Biochemist: The target is a thioredoxin domain-containing protein from the fungal group Dikarya, possibly just one domain of it, and the binder is a nanobody.

Target: MPLIEKSYPAIMSAIKGSSLPKTSFLVFYSSIVDGKMWCPDCVDVEPSVREAFDGAEKPEAMLFYVGKKEEWRTPENVARVDWNVRGIPTVIKLEEGKETARVTETEILDKGKWQAFLKN

Starting nanobody: QVKLEESGGGSVQTGGSLRLTCAASGRTDYIDAMGWFRQAPGKEREFVSGISLKGGSTGYADSVKGRFTISRDNAKNTVDLQMNSLKPEDTAIYYCAAGYDGDLVNDEYYADYWGQGTQVTVSS

The two are predicted to dock like this:
């Protein structure tokens, strides 16, 4: 399944409606400005995240862009308020719609920790 | 990818001094500011001091002005916080923070990276 952006209402609808596979993931990235994500850590992890989730037979993942710098750097950002995301990139693992784990850029770039996170 | 490690915490009596060090490693070329926040038990995390890595300008919370001094060693990618005339109300976990947006790290929403923290305890 291609890794593509979903709107926040679509993400919450999928979680509430229990339409997700038993295991699924949320990916929080900075928004794209002038053709590139403005967060350098998001750029750094993108190949690893794409390899994990983009394609046939890959785990289900939903991609959410948290906004431009000014939208991210406020306490009211929906990722901060609803998911306690305090840094980007963040990937959250959901089991039956409930968070069981999360990783940030350091764990994503550590192959052993990344693979362990992806499996359980 | 930036890792921050704090050191220099510990216990001291009122009036004593401590020096905290934060070492940054990894992709530090993007970092424009470093600083310190602290969190006492039962309180919100608060800004303590920050330093710009571009121009060297510094900032301090009112509660620590004149007692704490922040300094930076660009060659070592370290930032120090010299804490003098310590008071019991300075007891907290002290966190190093760093950011890449060019502002002083005086607002936690501009901190892109955090250390794990180091305990400072000031006894009466």

What is the site like?

Structural biologist: It is mostly helical. One part has target Trp38 and Pro40 beside acidic Asp41 and Asp44, and another has basic Lys69, Arg73 and Arg80. The nanobody meets it mainly through its CDR3 loop, helped by CDR1. Numbering is sequential along each chain, with no antibody scheme. None of these binders has been made or assayed; structures and outcomes alike are computed.

Biochemist: In CDR3, Tyr109 lies against target Arg73, Thr74, Pro75 and Arg80, with a backbone hydrogen bond to Arg73, which Asp112 holds in a salt bridge. Where does Tyr109→Phe + Asp112→Asn land relative to the start?

Structural biologist: Far below it in the predictions, with no reliable placement on the target. Losing the hydroxyl, the charge or both could be responsible.

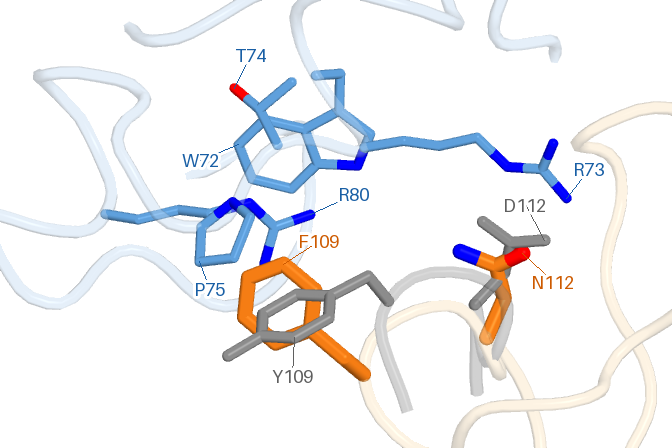
Tyr109→Phe + Asp112→Asn near target Arg73, Pro75 and Arg80, with old side chains gray, new ones orange and target residues blue. These views use one predicted model apiece and draw its polar contacts as dashes; a bond that most other predictions lack is treated as absent in the text.

Biochemist: Binder Tyr110, like Tyr109, rests on target Arg73. Is Tyr109→Lys + Tyr110→Lys tighter or looser than the start?

Structural biologist: Much looser, as modelled, and its position is uncertain. Two positive charges probably suit this basic patch poorly.

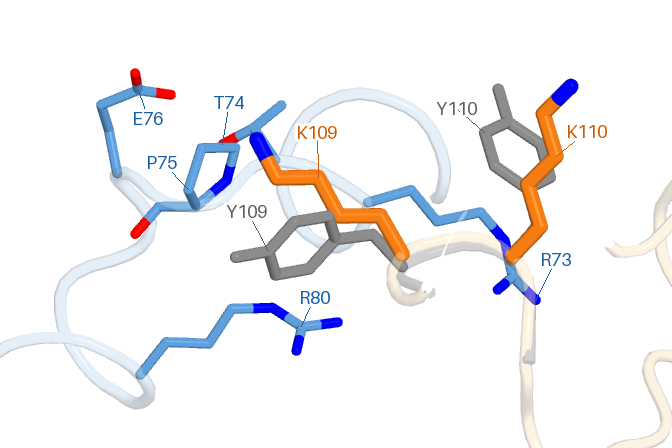
Tyr109→Lys + Tyr110→Lys overlaid on the earlier pose, near target Arg73, Pro75 and Arg80.

Biochemist: Tyr100→Val + Tyr110→Glu replaces the CDR3 ring against target Trp38 and Pro40, plus one against Arg73. Upgrade or downgrade?

Structural biologist: A large predicted downgrade, without a dependable structure. Neither replacement offers a broad, flat face, so packing may suffer.

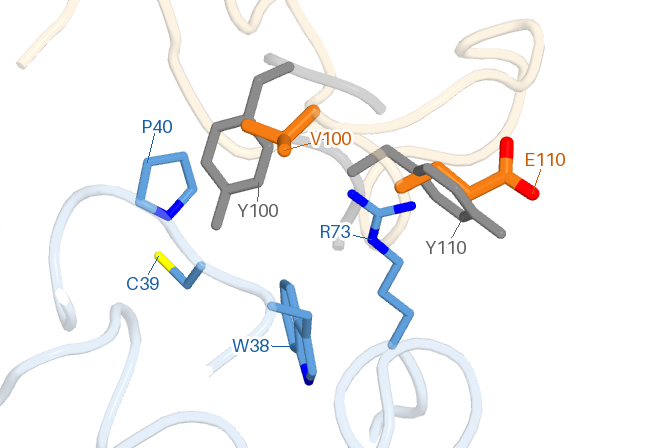
Tyr100→Val + Tyr110→Glu beside target Trp38, Pro40 and Arg73.

Biochemist: Tyr113, in CDR3, touches and hydrogen-bonds to target Asp41, while Tyr109 covers the target's Arg73 loop. Is Tyr109→Arg + Tyr113→His a poorer binder?

Structural biologist: Yes, it is expected to be far poorer. Its contacts are unclear, but arginine may repel the target's arginines, and histidine may not reach Asp41.

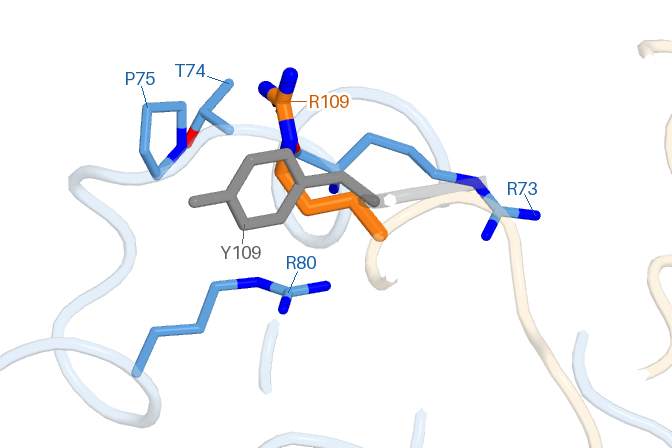
Tyr109→Arg with target Arg73, Thr74, Pro75 and Arg80.

Biochemist: Where does Tyr109→Lys + Tyr113→Gln, changing those same contacts, land?

Structural biologist: Below the start, by prediction, with no trustworthy pose. Glutamine can still hydrogen-bond, but both rings are gone, and lysine may be unwelcome near target Arg80.

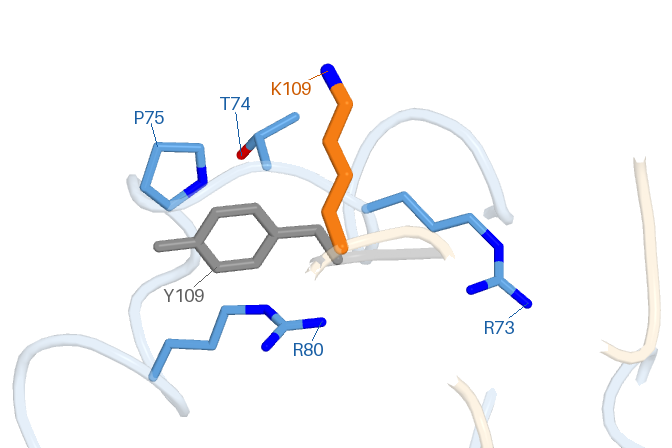
Tyr109→Lys overlaid on the earlier pose, near target Arg73 and Arg80.

Biochemist: Tyr109→Ile + Tyr110→Trp alters the pair on target Arg73 without adding charge. Tighter or looser?

Structural biologist: Predicted to be far looser, with no clear docking. Hydrophobic bulk alone seems insufficient here.

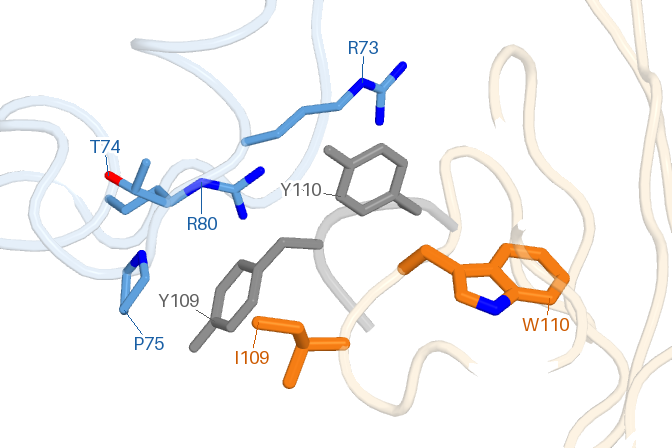
Tyr109→Ile + Tyr110→Trp overlaid on the earlier pose, near target Arg73 and Pro75.

Biochemist: Is Tyr109→Trp + Tyr110→Leu, at the same pair, an upgrade or a downgrade?

Structural biologist: A computed downgrade, again of uncertain geometry. Position 109 stays aromatic, so perhaps ring shape matters there, or position 110 misses its own ring.

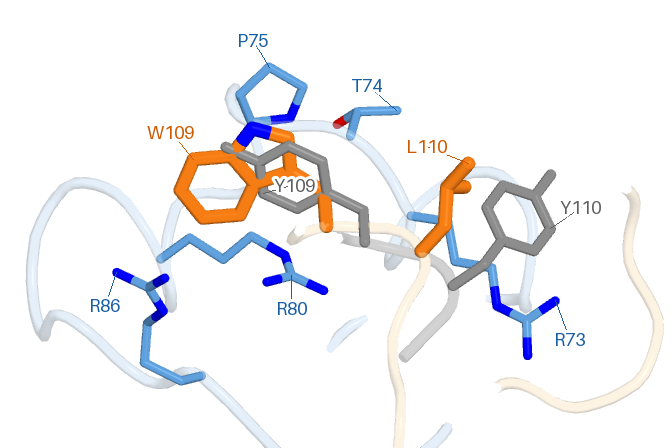
Tyr109→Trp + Tyr110→Leu with target Arg73, Pro75, Arg80 and Arg86.

Biochemist: Asp101, in CDR3, forms salt bridges with target Lys69 and Arg73, and Tyr110 leans on that arginine. Is Asp101→Pro + Tyr110→Phe a poorer binder?

Structural biologist: Yes, far poorer as modelled, and it cannot be placed reliably. Proline removes the charge and restricts the backbone, though the lost tyrosine hydroxyl might also count.

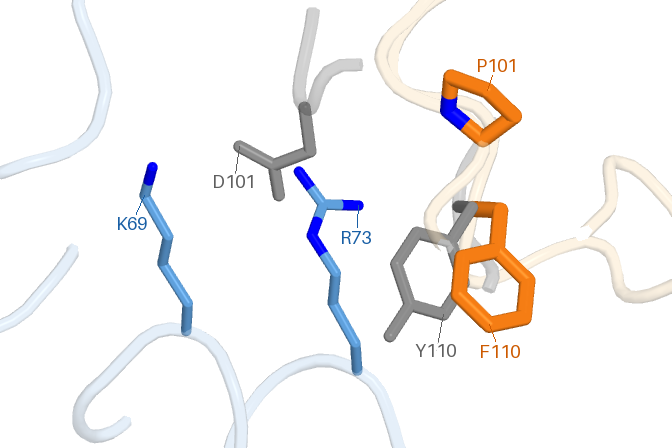
Asp101→Pro + Tyr110→Phe overlaid on the earlier pose, near target Lys69 and Arg73.

Biochemist: Ala111, in CDR3, only grazes target Arg73, where Tyr109 packs. Where does Tyr109→Arg + Ala111→Gly land?

Structural biologist: Far below the start in predicted binding, with no settled pose. Charge repulsion is again plausible, and glycine may slacken the loop.

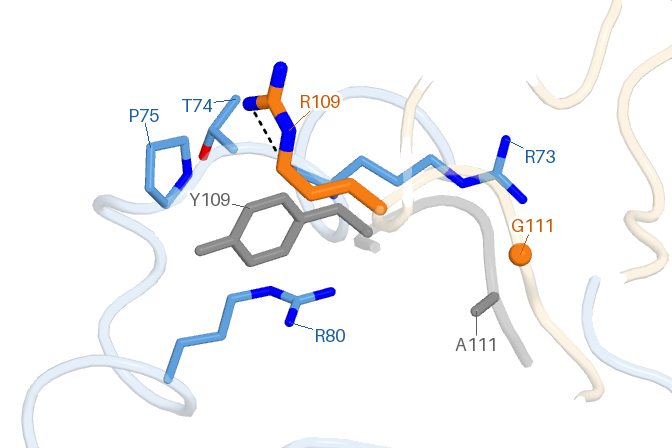
Tyr109→Arg + Ala111→Gly beside target Arg73, Pro75 and Arg80.

Biochemist: Asp101→Tyr + Ala111→Ser changes that alanine and the acid bridging target Lys69 and Arg73. Tighter or looser?

Structural biologist: Much looser, the prediction says. The new contacts are uncertain, but tyrosine cannot form those salt bridges, which may explain it. The start remains the best design so far.

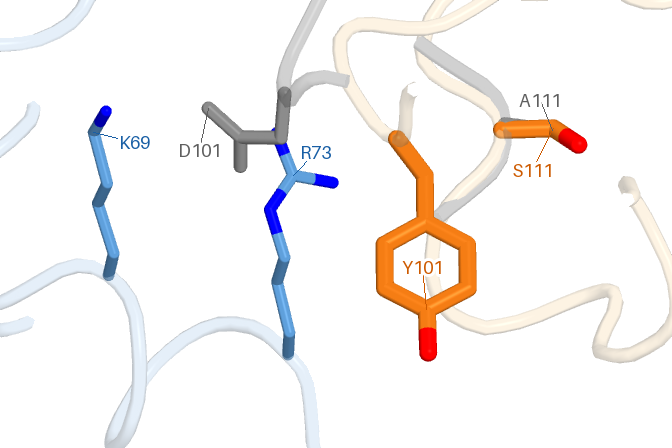
Asp101→Tyr + Ala111→Ser overlaid on the earlier pose, near target Lys69 and Arg73.

Biochemist: In CDR1, Tyr30 rests on target Pro40; in CDR2, Ser52 has no consistent contact. Is Tyr30→Arg + Ser52→Asn an upgrade or a downgrade?

Structural biologist: A predicted upgrade, and both mutations carry forward. Arg30 still lies on target Pro40 and adds salt bridges to Asp41 and Asp44, while binder Arg27 loses its bridge to Asp44. Asn52 makes no lasting contact. Matching the acidic patch is the likely gain, though neither mutation appears alone.

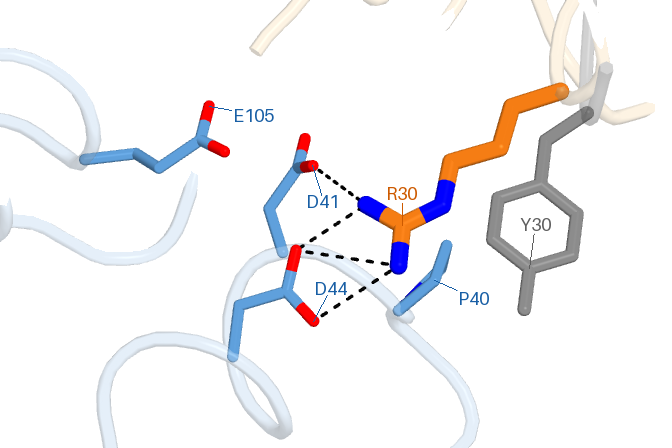
Tyr30→Arg with target Pro40, Asp41, Asp44 and Glu105.

Biochemist: Neither Gly102 nor Asp107, in CDR3, steadily touches the target. Is Gly102→Val + Asp107→Thr a poorer binder than the best design so far?

Structural biologist: Yes, far poorer by computation, with no reliable pose. The contacts don't explain it; the loop's shape or charge might be involved.

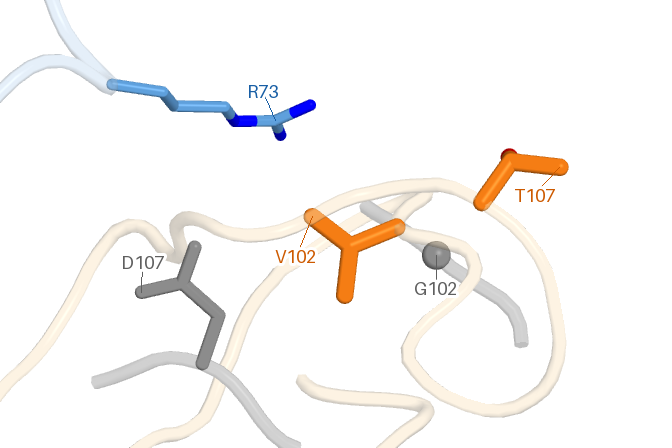
Gly102→Val + Asp107→Thr with target Arg73.

Biochemist: Arg27, in CDR1, now lacks a steady partner, and Tyr110 still meets target Arg73. Where does Arg27→His + Tyr110→Glu land?

Structural biologist: Below the best design so far, as predicted. His27 just brushes target Asp44, Glu110 hardly reaches target Arg73, and binder Tyr109 loses its backbone hydrogen bond. An opposite charge apparently does not replace a ring against that arginine, although His27 may contribute.

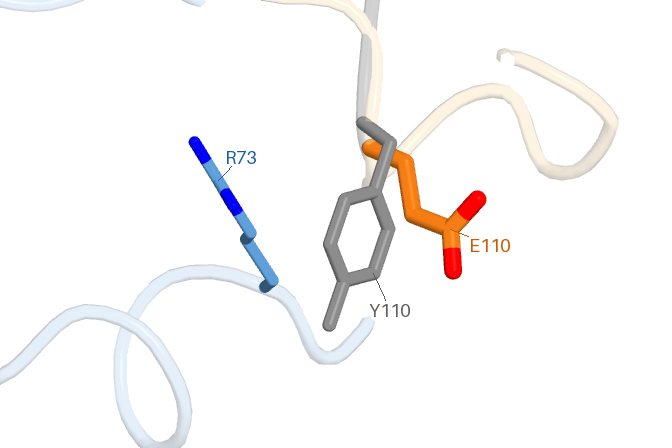
Tyr110→Glu beside target Arg73.

Biochemist: Arg30→Asn + Asp101→Glu changes the residues bridging target Asp41 and Asp44, and Lys69 and Arg73, respectively. Tighter or looser?

Structural biologist: Expected to be far looser, with its placement in doubt. Asparagine has no charge, and the longer glutamate may fit badly.

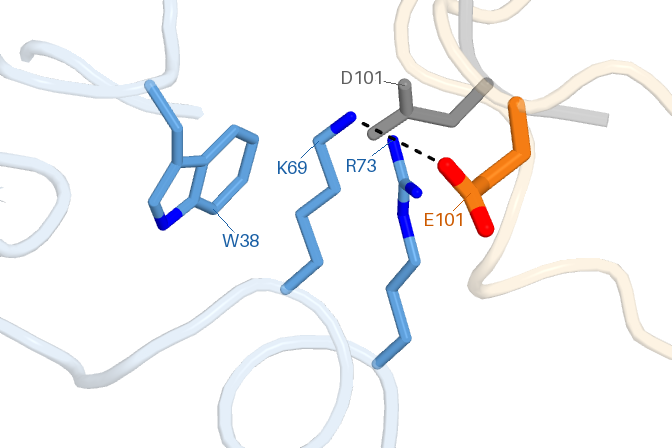
Asp101→Glu with target Trp38, Lys69 and Arg73.

Biochemist: Binder Arg30 and Tyr100 both lie against target Pro40. Is Arg30→Trp + Tyr100→Glu an upgrade or a downgrade?

Structural biologist: A steep modelled downgrade, with no convincing arrangement. Tryptophan cannot keep arginine's salt bridges, and glutamate probably suits the nonpolar proline poorly.

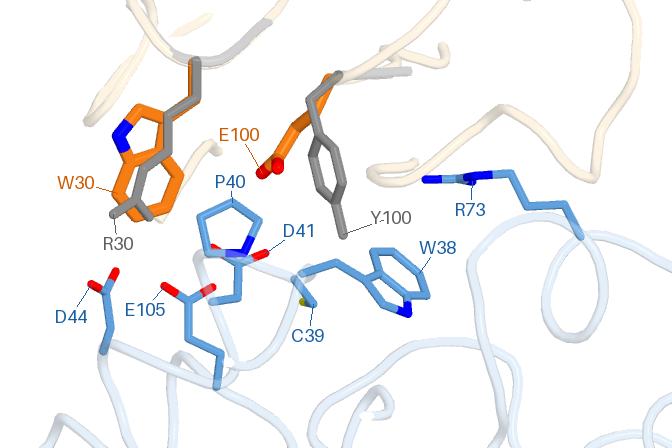
Arg30→Trp + Tyr100→Glu overlaid on the earlier pose, near target Trp38, Pro40, Asp41 and Asp44.

Biochemist: Arg30 pairs with the target's acidic patch, and Asp112 with target Arg73. Is Arg30→Lys + Asp112→Leu a poorer binder?

Structural biologist: Yes, much poorer in prediction, and its contacts are unresolved. Leucine gives up a salt bridge, while lysine keeps the charge but may not span both target aspartates.

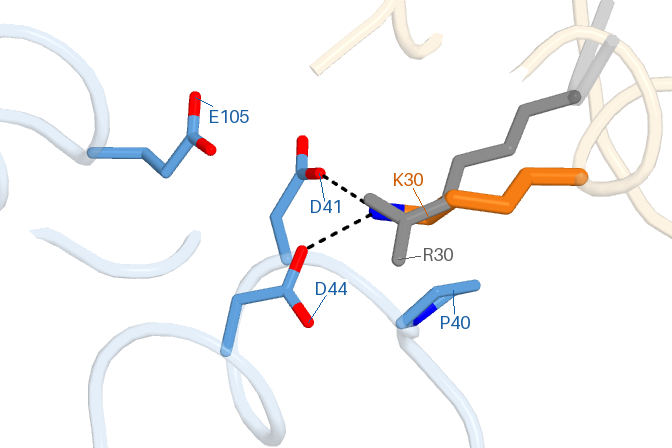
Arg30→Lys beside target Pro40, Asp41 and Asp44.

Biochemist: Gly102 and Leu104, in CDR3, have no stable target contacts. Where does Gly102→Val + Leu104→Val land against the best design so far?

Structural biologist: Above it, by prediction, and both mutations are kept. Val102 lightly touches target Arg73, and Val104 has no steady partner. That arginine gains a backbone hydrogen bond with binder Tyr100, but loses the one with Tyr109, along with its packing and salt bridge with Asp101. The loop may settle differently. Val102 also appears in the much poorer variant with Thr107, so the accompanying mutation seems to matter.

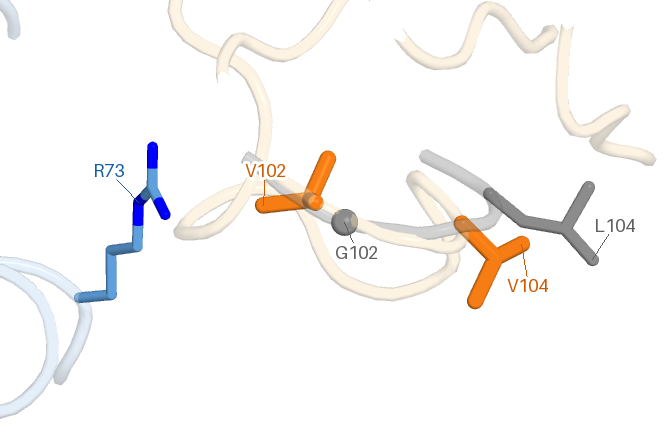
Gly102→Val + Leu104→Val with target Arg73.

Biochemist: Which design is best overall?

Structural biologist: The one with Tyr30→Arg + Ser52→Asn + Gly102→Val + Leu104→Val. It is predicted to bind far better than the start, with moderate confidence in its interface.

Its sequence: QVKLEESGGGSVQTGGSLRLTCAASGRTDRIDAMGWFRQAPGKEREFVSGINLKGGSTGYADSVKGRFTISRDNAKNTVDLQMNSLKPEDTAIYYCAAGYDVDVVNDEYYADYWGQGTQVTVSS

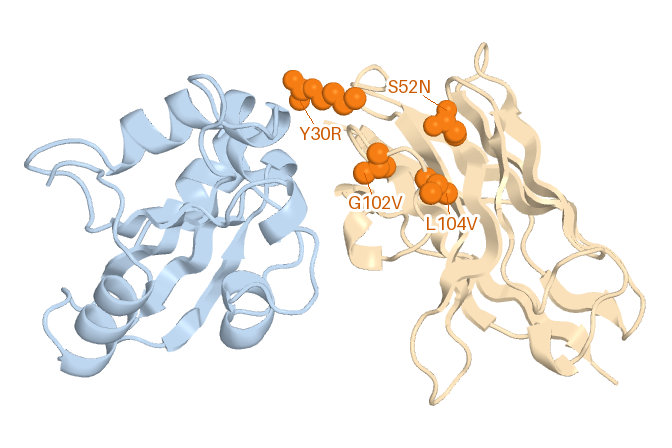
The final complex, with the target pale blue, the binder pale orange and side chains that differ from the start as orange spheres.

Biochemist: So what does this target want from a binder?

Structural biologist: The predictions favor matched charges supported by tyrosine rings. On the acidic side, that means binder Arg30 against target Asp41 and Asp44, Tyr100 on target Pro40, and Tyr113 hydrogen-bonded to target Asp41. Framework Gln1 adds contacts with target Glu105 and Leu109. On the basic side, it means Asp101 paired with target Lys69, Asp112 paired with target Arg73, and Tyr109 and Tyr110 lying against that arginine. Valines at binder positions 102 and 104 are favored together, perhaps for loop shape.

The predictions disfavor positive charge facing the basic patch, replacing the contacting CDR3 tyrosines, and removing the loop's acids. Every variant changes a pair of residues, so each single-position preference remains an inference.